# Side-chain recognition between a minibinder and a DUF309 domain-containing protein

The target is a DUF309 domain-containing protein.

Target sequence: MDELPPAFWQGVEEFNQGQYYACHDTLEALWMEATDPPKSLYQGFLQVAVACYHLGNKNWQGAVILLGEGIGRLQSYEPEFAGLDIETFVDVSANLLECLQKHGPEQVAIFSQLVLPAHQQSESASQDVSLMNRLTLLPKITTVE

Starting minibinder sequence: MSEEEREEELVERFKRLAKRARKALREGRVVLARMIIKKLREIKGSANIGKKKEQLDEIEETLKELEEELKKAE

Computed backbone of the complex, before any changes:
């Protein structure tokens, strides 16, 4: 039985709250001491977290590269691992990646607002309905129920 | 689990992923399809998959068809 440590669930909460750099630190600490499984699971989630962090900094290329690498690692754990819904996470992450590639780096600012804390978001929040529709693009780490 | 049951599990996984890849292509989700097809190539390369010639031929044809469809979508 592959049970995940309490620190992993702290990383899940950080990821789902948009605290991507904190998630990176938490999962990197686990990854450094882990063997497979779940070493590459930690690395896959870590890479998606860093991708989202890069997106918030308008680093389109960093986001795209790390999304692709993280998805690739997580696919080995589909459809489910240790109670986690890996398939849904990969599907949503791949959709985000496709949207970034379709719109290109020139439009990265539109997507960067999806992952920023409220205090760093632009004052042009008058597009709240459009932003809410785009929030479904963000992957969340969920469990199967 | 016997070796035959493990091989059958790999073949069934290939079929499930192939179905997902076709669905992704029909829905225009090209990135997802590309990533599933990459995983299908890894599964096909497994030493234990498709020991029966007919089964291997079906796997190879399915993958070829998906790669052709992916190329058209890209």
């Amino acid at each position: 039985m592959d049970e995940l440590p309490p620190a992993f669930w702290q990383g899940v909460e950080e990821f789902n709250q948009g605290q991507y750099y904190a998630c990176h630190d938490t999962l990197e600490a686990l990854w450094m001491e882990a063997t497979d499984p779940p070493k590459s699971l930690y690395q896959g989630f870590l890479q998606v977290a860093v991708a989202c962090y890069h997106l918030g900094n308008k680093n389109w290329q960093g986001a795209v590269i790390l999304l692709g690498e993280g998805i690739g690692r997580l696919q080995s754990y589909e459809p489910e691992f240790a109670g986690l819904d890996i398939e849904t996470f990969v599907d949503v992450s791949a959709n985000l990646l496709e949207c970034l590639q379709k719109h290109g780096p020139e439009q990265v600012a539109i997507f960067s607002q999806l992952v920023l804390p409220a205090h760093q978001q632009s004052e042009s929040a008058s597009q709240d309905v459009s932003l809410m529709n785009r929030l479904t693009l963000l992957p969340k780490i969920t469990t199967v129920e | 689990m016997s070796e035959e049951e493990r091989e059958e599990e790999l073949v069934e996984r290939f079929k499930r992923l192939a179905k997902r890849a076709r669905k992704a292509l029909r829905e225009g989700r090209v990135v997802l399809a590309r990533m599933i097809i990459k995983k299908l190539r890894e599964i096909k390369g497994s030493a234990n998959i498709g020991k029966k010639k007919e089964q291997l031929d079906e796997i190879e044809e399915t993958l070829k068809e998906l790669e052709e469809e992916l190329k058209k979508a890209e």

All structures and effects on binding described here are computed predictions, not measurements.

## 1. V to I at position 31

Mutating the binder from V to I at position 31 is predicted to impair binding. V31, in helix 2, rests against target L97 and E98, and its backbone hydrogen-bonds to E98. The variant cannot be placed reliably on the target, perhaps because the site has little room for an extra carbon. The starting design remains the current lead.

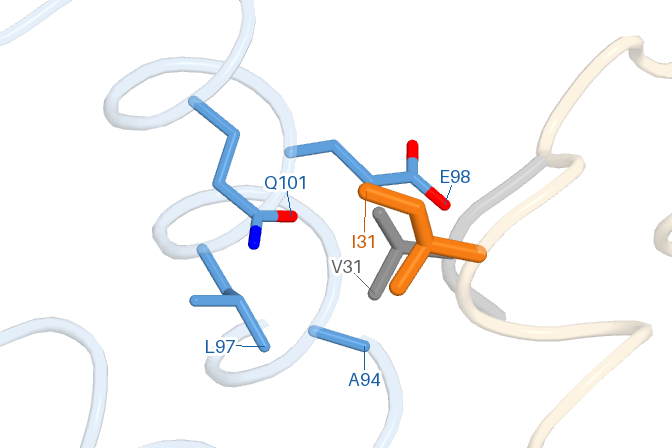
V to I at position 31, with the old side chain in gray, the new one in orange, and target A94, L97, E98 and Q101 in blue. Throughout, dashed lines are the polar contacts of just the one model drawn; the text goes by what most predictions agree on, which may be fewer bonds.

## 2. R to N at position 20

R to N at position 20 is predicted to be deleterious. From helix 1, binder R20 forms salt bridges with target E78, E87 and D91. A short, neutral asparagine cannot pair with these charges, which probably explains why the variant has no well-defined binding mode. R20 stays.

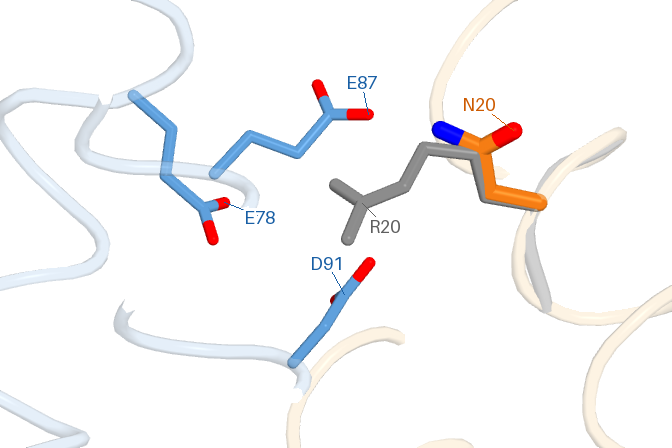
R to N at position 20, with the variant overlaid on the earlier pose beside target E78, E87 and D91.

## 3. G to I at position 28

With G to I at position 28, the binder is predicted to bind more weakly. This loop glycine only grazes target E98, yet replacing it leaves the binder's placement uncertain. Glycine allows backbone angles that are difficult for a branched residue, so the loop's shape may be at stake. The mutation is dropped.

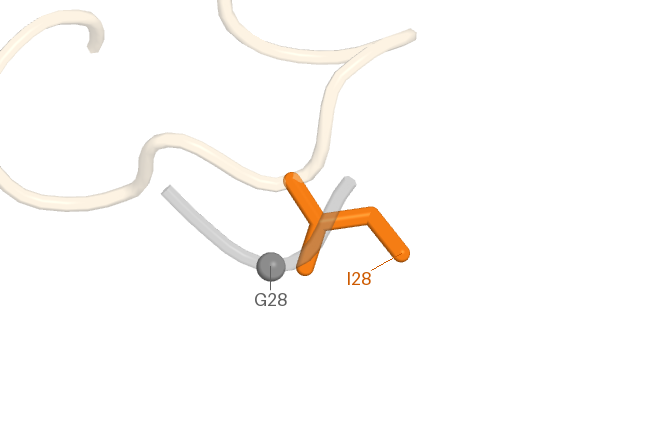
G to I at position 28, with no target residue near enough to be drawn.

## 4. L to Q at position 17

L to Q at position 17 is predicted to improve binding greatly. In binder helix 1, leucine makes marginal contact with target E78, and glutamine is similarly peripheral to E78 and E87. These contacts do not explain so large a gain, although an amide plausibly suits acidic surroundings better than a hydrocarbon. This variant becomes the current lead.

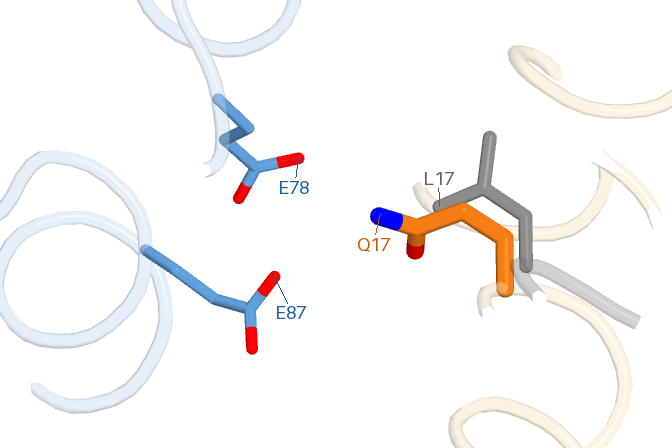
L to Q at position 17, beside target E78 and E87.

## 5. L to Y at position 32

L to Y at position 32 is predicted to be strongly deleterious. The helix 2 leucine lies against target D91 and A94. Tyrosine keeps both contacts and adds target V90, while binder M35 reaches target L97. More contact need not mean a better fit, and the bulky, polar-tipped ring may be awkward to accommodate. L32 is retained.

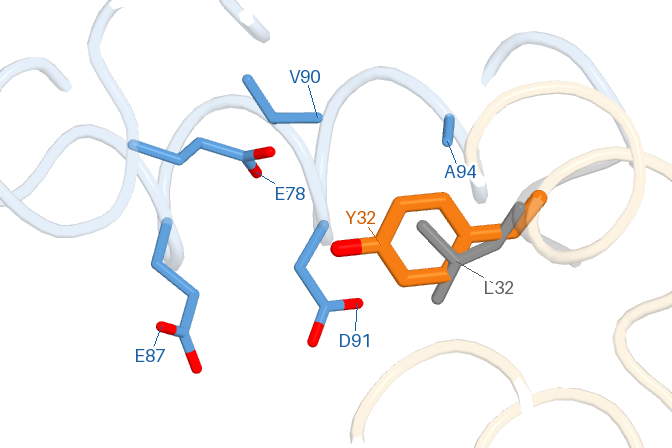
L to Y at position 32, with target E78, E87, V90, D91 and A94.

## 6. K to R at position 39

The variant carrying K to R at position 39 is predicted to bind more weakly. In the current lead, this helix 2 lysine only brushes target Q75 and S76, whereas arginine settles against S76. The charge is conserved, and the contacts offer no clear reason for the loss. The current lead stands.

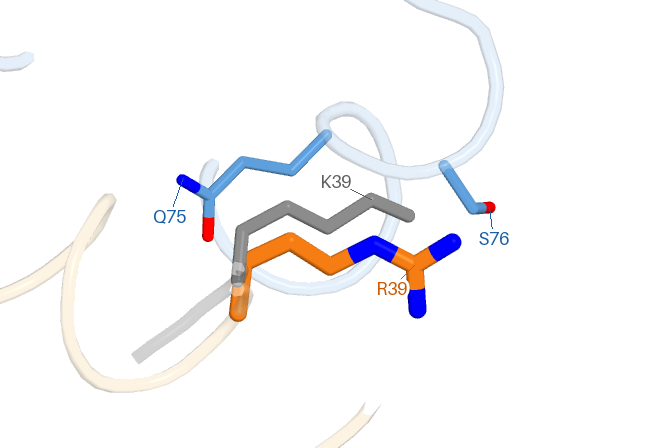
K to R at position 39, near target Q75 and S76.

## 7. Q to T at position 17 and R to N at position 20

Together, Q to T at position 17 and R to N at position 20 are predicted to impair binding severely. The binder sits differently: T17 has no persistent contact, and N20 meets target Q75 where R20 had bridged to target E78 and E87. Losing arginine probably contributes, given variant 2, but the two effects cannot be separated here. Neither mutation is kept.

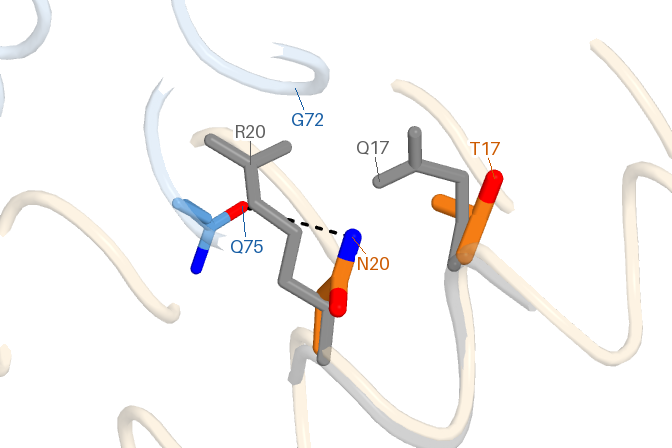
Q to T at position 17 and R to N at position 20, with the old binder overlaid on the new pose near target G72 and Q75.

## 8. R to V at position 29

R to V at position 29 is predicted to be highly deleterious. In the current lead, this loop arginine forms a salt bridge with target D91. Valine offers neither its charge nor its reach, a likely reason that no dependable arrangement of the complex emerges. R29 stays.

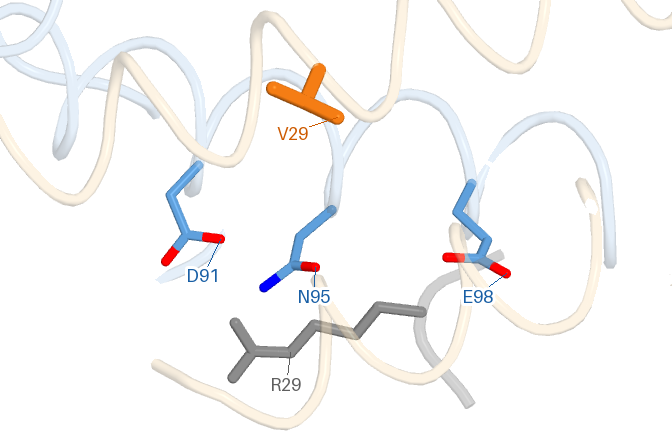
R to V at position 29, with the variant superimposed on the earlier pose near target D91, N95 and E98.

## 9. V to K at position 30

V to K at position 30 is predicted to be neutral. At this helix 2 position, both residues hydrogen-bond to target E98 through the binder's backbone, which may be why such different side chains are interchangeable. The current lead keeps valine.

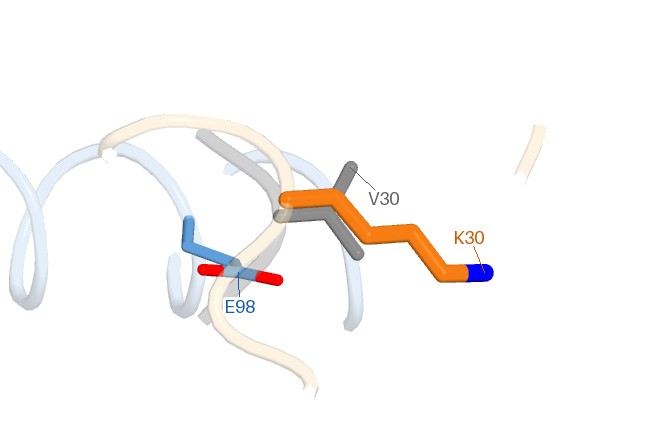
V to K at position 30, next to target E98.

## 10. M to L at position 35

With M to L at position 35, the binder is predicted to bind more tightly. The helix 2 methionine contacts target G68 and I71; leucine keeps I71 and the backbone hydrogen bond to target Q75. Being less flexible, leucine may cover this nonpolar patch at a lower entropic cost. The mutation joins Q17 in the current lead.

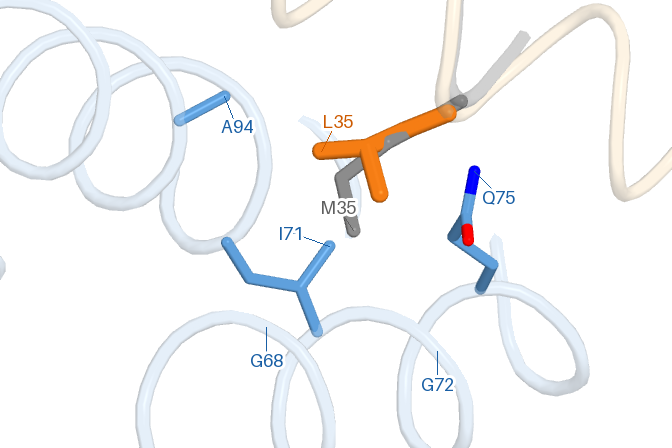
M to L at position 35, among target G68, I71, G72, Q75 and A94.

## 11. L to Y at position 32

Introduced into the new current lead, L to Y at position 32 is predicted to impair binding markedly. Tyrosine adds target V90 to leucine's contact with A94, but binder R16 loses its salt bridge to target E87. The same outcome in two backgrounds suggests that the ring itself fits poorly, and it is again discarded.

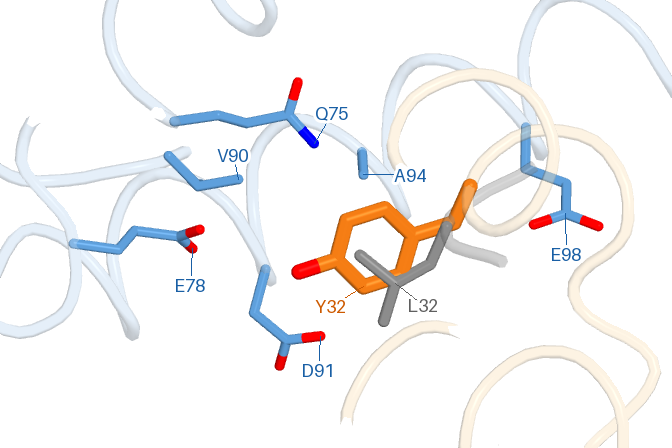
L to Y at position 32, with target residues including V90, D91 and A94.

## 12. L to Q at position 35

The variant with L to Q at position 35 is predicted to bind far more weakly. Binder L35 leans on target I71, whereas the glutamine variant has no reliably modelled position. The substitution favored at position 17 probably fails here because it puts an amide against a nonpolar surface. L35 is retained.

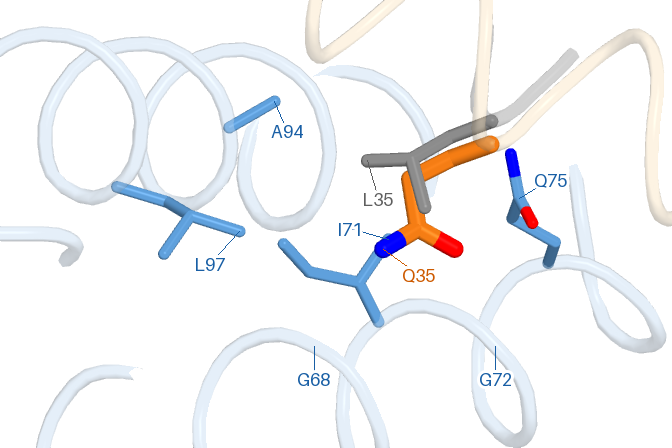
L to Q at position 35, with target residues including G68, I71, Q75 and L97.

## 13. R to L at position 16 and K to Y at position 39

Combining R to L at position 16 with K to Y at position 39 is predicted to be neutral. In helix 1, leucine gives up arginine's contact with target P79 and its salt bridge to E87. Tyrosine lies against target Q75 and S76 but lacks lysine's hydrogen bond to S76.

Elsewhere, binder R13 gains contacts with target S76 and the E78 backbone, while binder R29 and V30 lose their bonds to target D91 and E98, respectively. Gains and losses may cancel, so neither mutation is necessarily neutral alone. The current lead is unchanged.

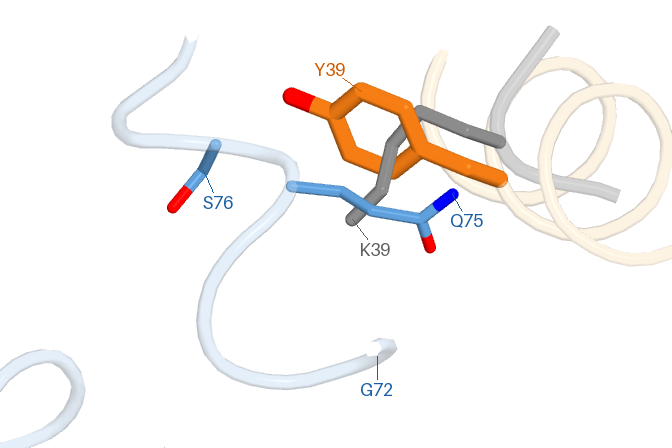
K to Y at position 39, beside target G72, Q75 and S76.

## 14. L to K at position 32

L to K at position 32 is predicted to be severely deleterious. Binder L32 covers target A94, and with lysine the complex becomes ill-defined. Although target D91 is nearby, partly burying a charge probably costs more than an ion pair could repay. Leucine stays.

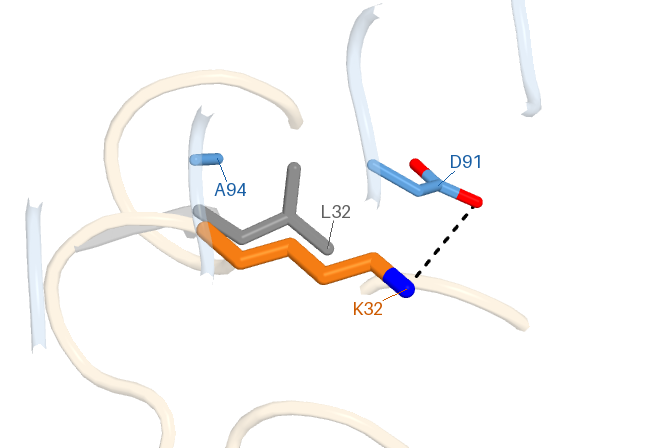
L to K at position 32, near target D91 and A94.

## 15. V to Y at position 31

V to Y at position 31 is predicted to impair binding sharply. Tyrosine keeps valine's contacts with target L97 and E98, adding A94 and a backbone hydrogen bond to E98. On binder helix 1, however, R16 leaves target P79, and Q17 and R20 lose their bonds to target E78. The added bulk may shift the binder at that helix's expense. The variant is set aside.

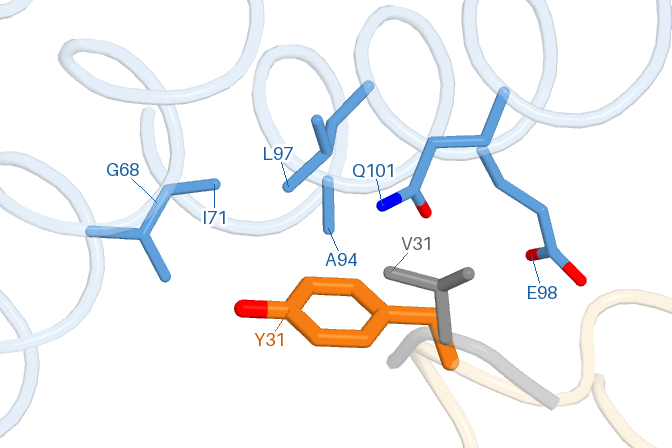
V to Y at position 31, with target residues including A94, L97 and E98.

## 16. R to W at position 16 and K to N at position 38

The pairing of R to W at position 16 with K to N at position 38 is predicted to be beneficial. Tryptophan forgoes the salt bridge to target E87 and spreads across target E78, P79 and E87. Binder R13 gains contacts with target S76 and the E78 backbone, and binder Q17 bonds to the target Q75 backbone, while binder V30 loses its bond to target E98.

An indole ring suits proline and the aliphatic stems of glutamates, making W16 a plausible source of the gain. Position 38, in helix 2, has no lasting target contact with either residue, but an indirect effect cannot be excluded. Both mutations enter the current lead.

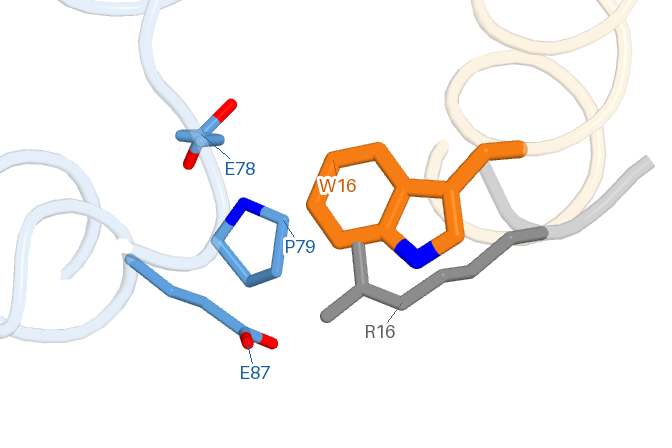
R to W at position 16, with target E78, P79 and E87.

## 17. E to K at position 61

E to K at position 61 is predicted to leave binding essentially unchanged. Neither residue at this helix 3 position engages the target consistently, which fits the tolerance of a charge reversal, although binder R34 loses a hydrogen bond to target Q101. The mutation is not carried forward.

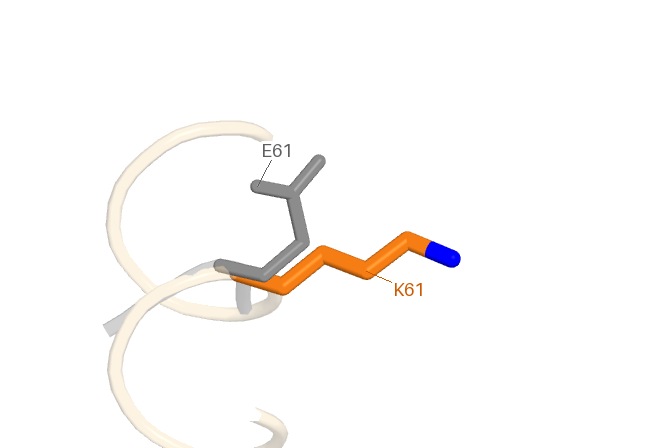
E to K at position 61, with no target residue close enough to show.

## 18. L to F at position 35

L to F at position 35 is predicted to improve binding. Where leucine rests only on target I71, phenylalanine spans target G68, I71, Q75 and L97, and its backbone hydrogen-bonds to Q75. Binder R20 regains its salt bridge to target D91 and binder V30 its bond to target E98, while binder R13 releases target Q75 and S76. The ring probably fills the nonpolar patch more completely. This variant becomes the current lead.

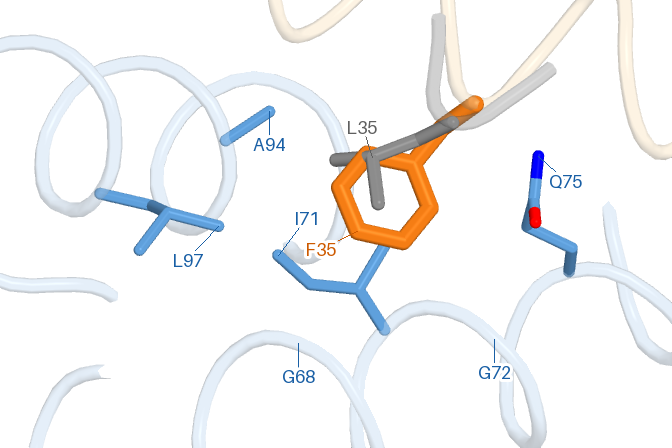
L to F at position 35, with target residues including G68, I71, Q75 and L97.

## The resulting design

Variant 18 is the best overall and is predicted to bind far more tightly than the starting design. It carries R to W at position 16, L to Q at position 17, M to F at position 35 and K to N at position 38, and its interface is modelled with confidence.

Final sequence: MSEEEREEELVERFKWQAKRARKALREGRVVLARFIINKLREIKGSANIGKKKEQLDEIEETLKELEEELKKAE

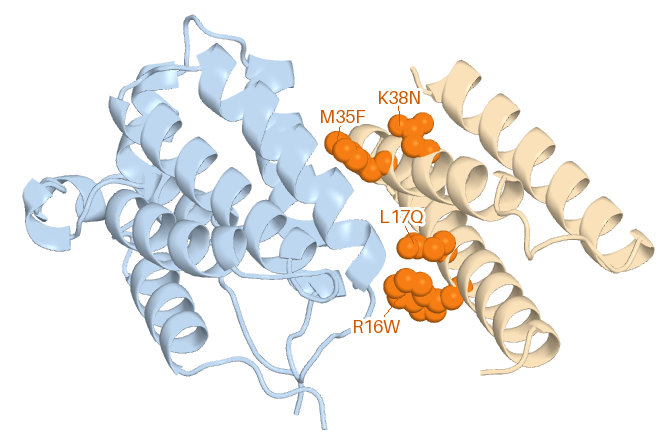
The whole final complex, with the target in pale blue, the binder in pale orange, and side chains that differ from the start as orange spheres.

## What this target wants from a binder

Opposite the target's acidic E78, E87 and D91, the predictions favor arginine at binder positions 20 and 29, with glutamine rather than leucine at 17. Tryptophan at 16 appears to suit target P79 and the adjoining glutamates, although it is tested only alongside binder N38.

Against target G68, I71, A94 and L97, they favor hydrophobic side chains of matched size: valine at binder position 31, leucine at 32 and phenylalanine at 35. Nearby, lysine is preferred to arginine at binder position 39, facing target Q75 and S76. Binder positions 30 and 61 accept lysine without predicted benefit.

The predictions argue against enlarging binder residue 31, placing tyrosine or lysine at 32 or glutamine at 35, swapping R20 or R29 for short neutral residues, and putting isoleucine in place of the loop's G28. Extra contact is a poor guide by itself, since aromatic rings touch more of the target at 31, 32 and 35 alike, yet among these are predicted to improve binding only at 35.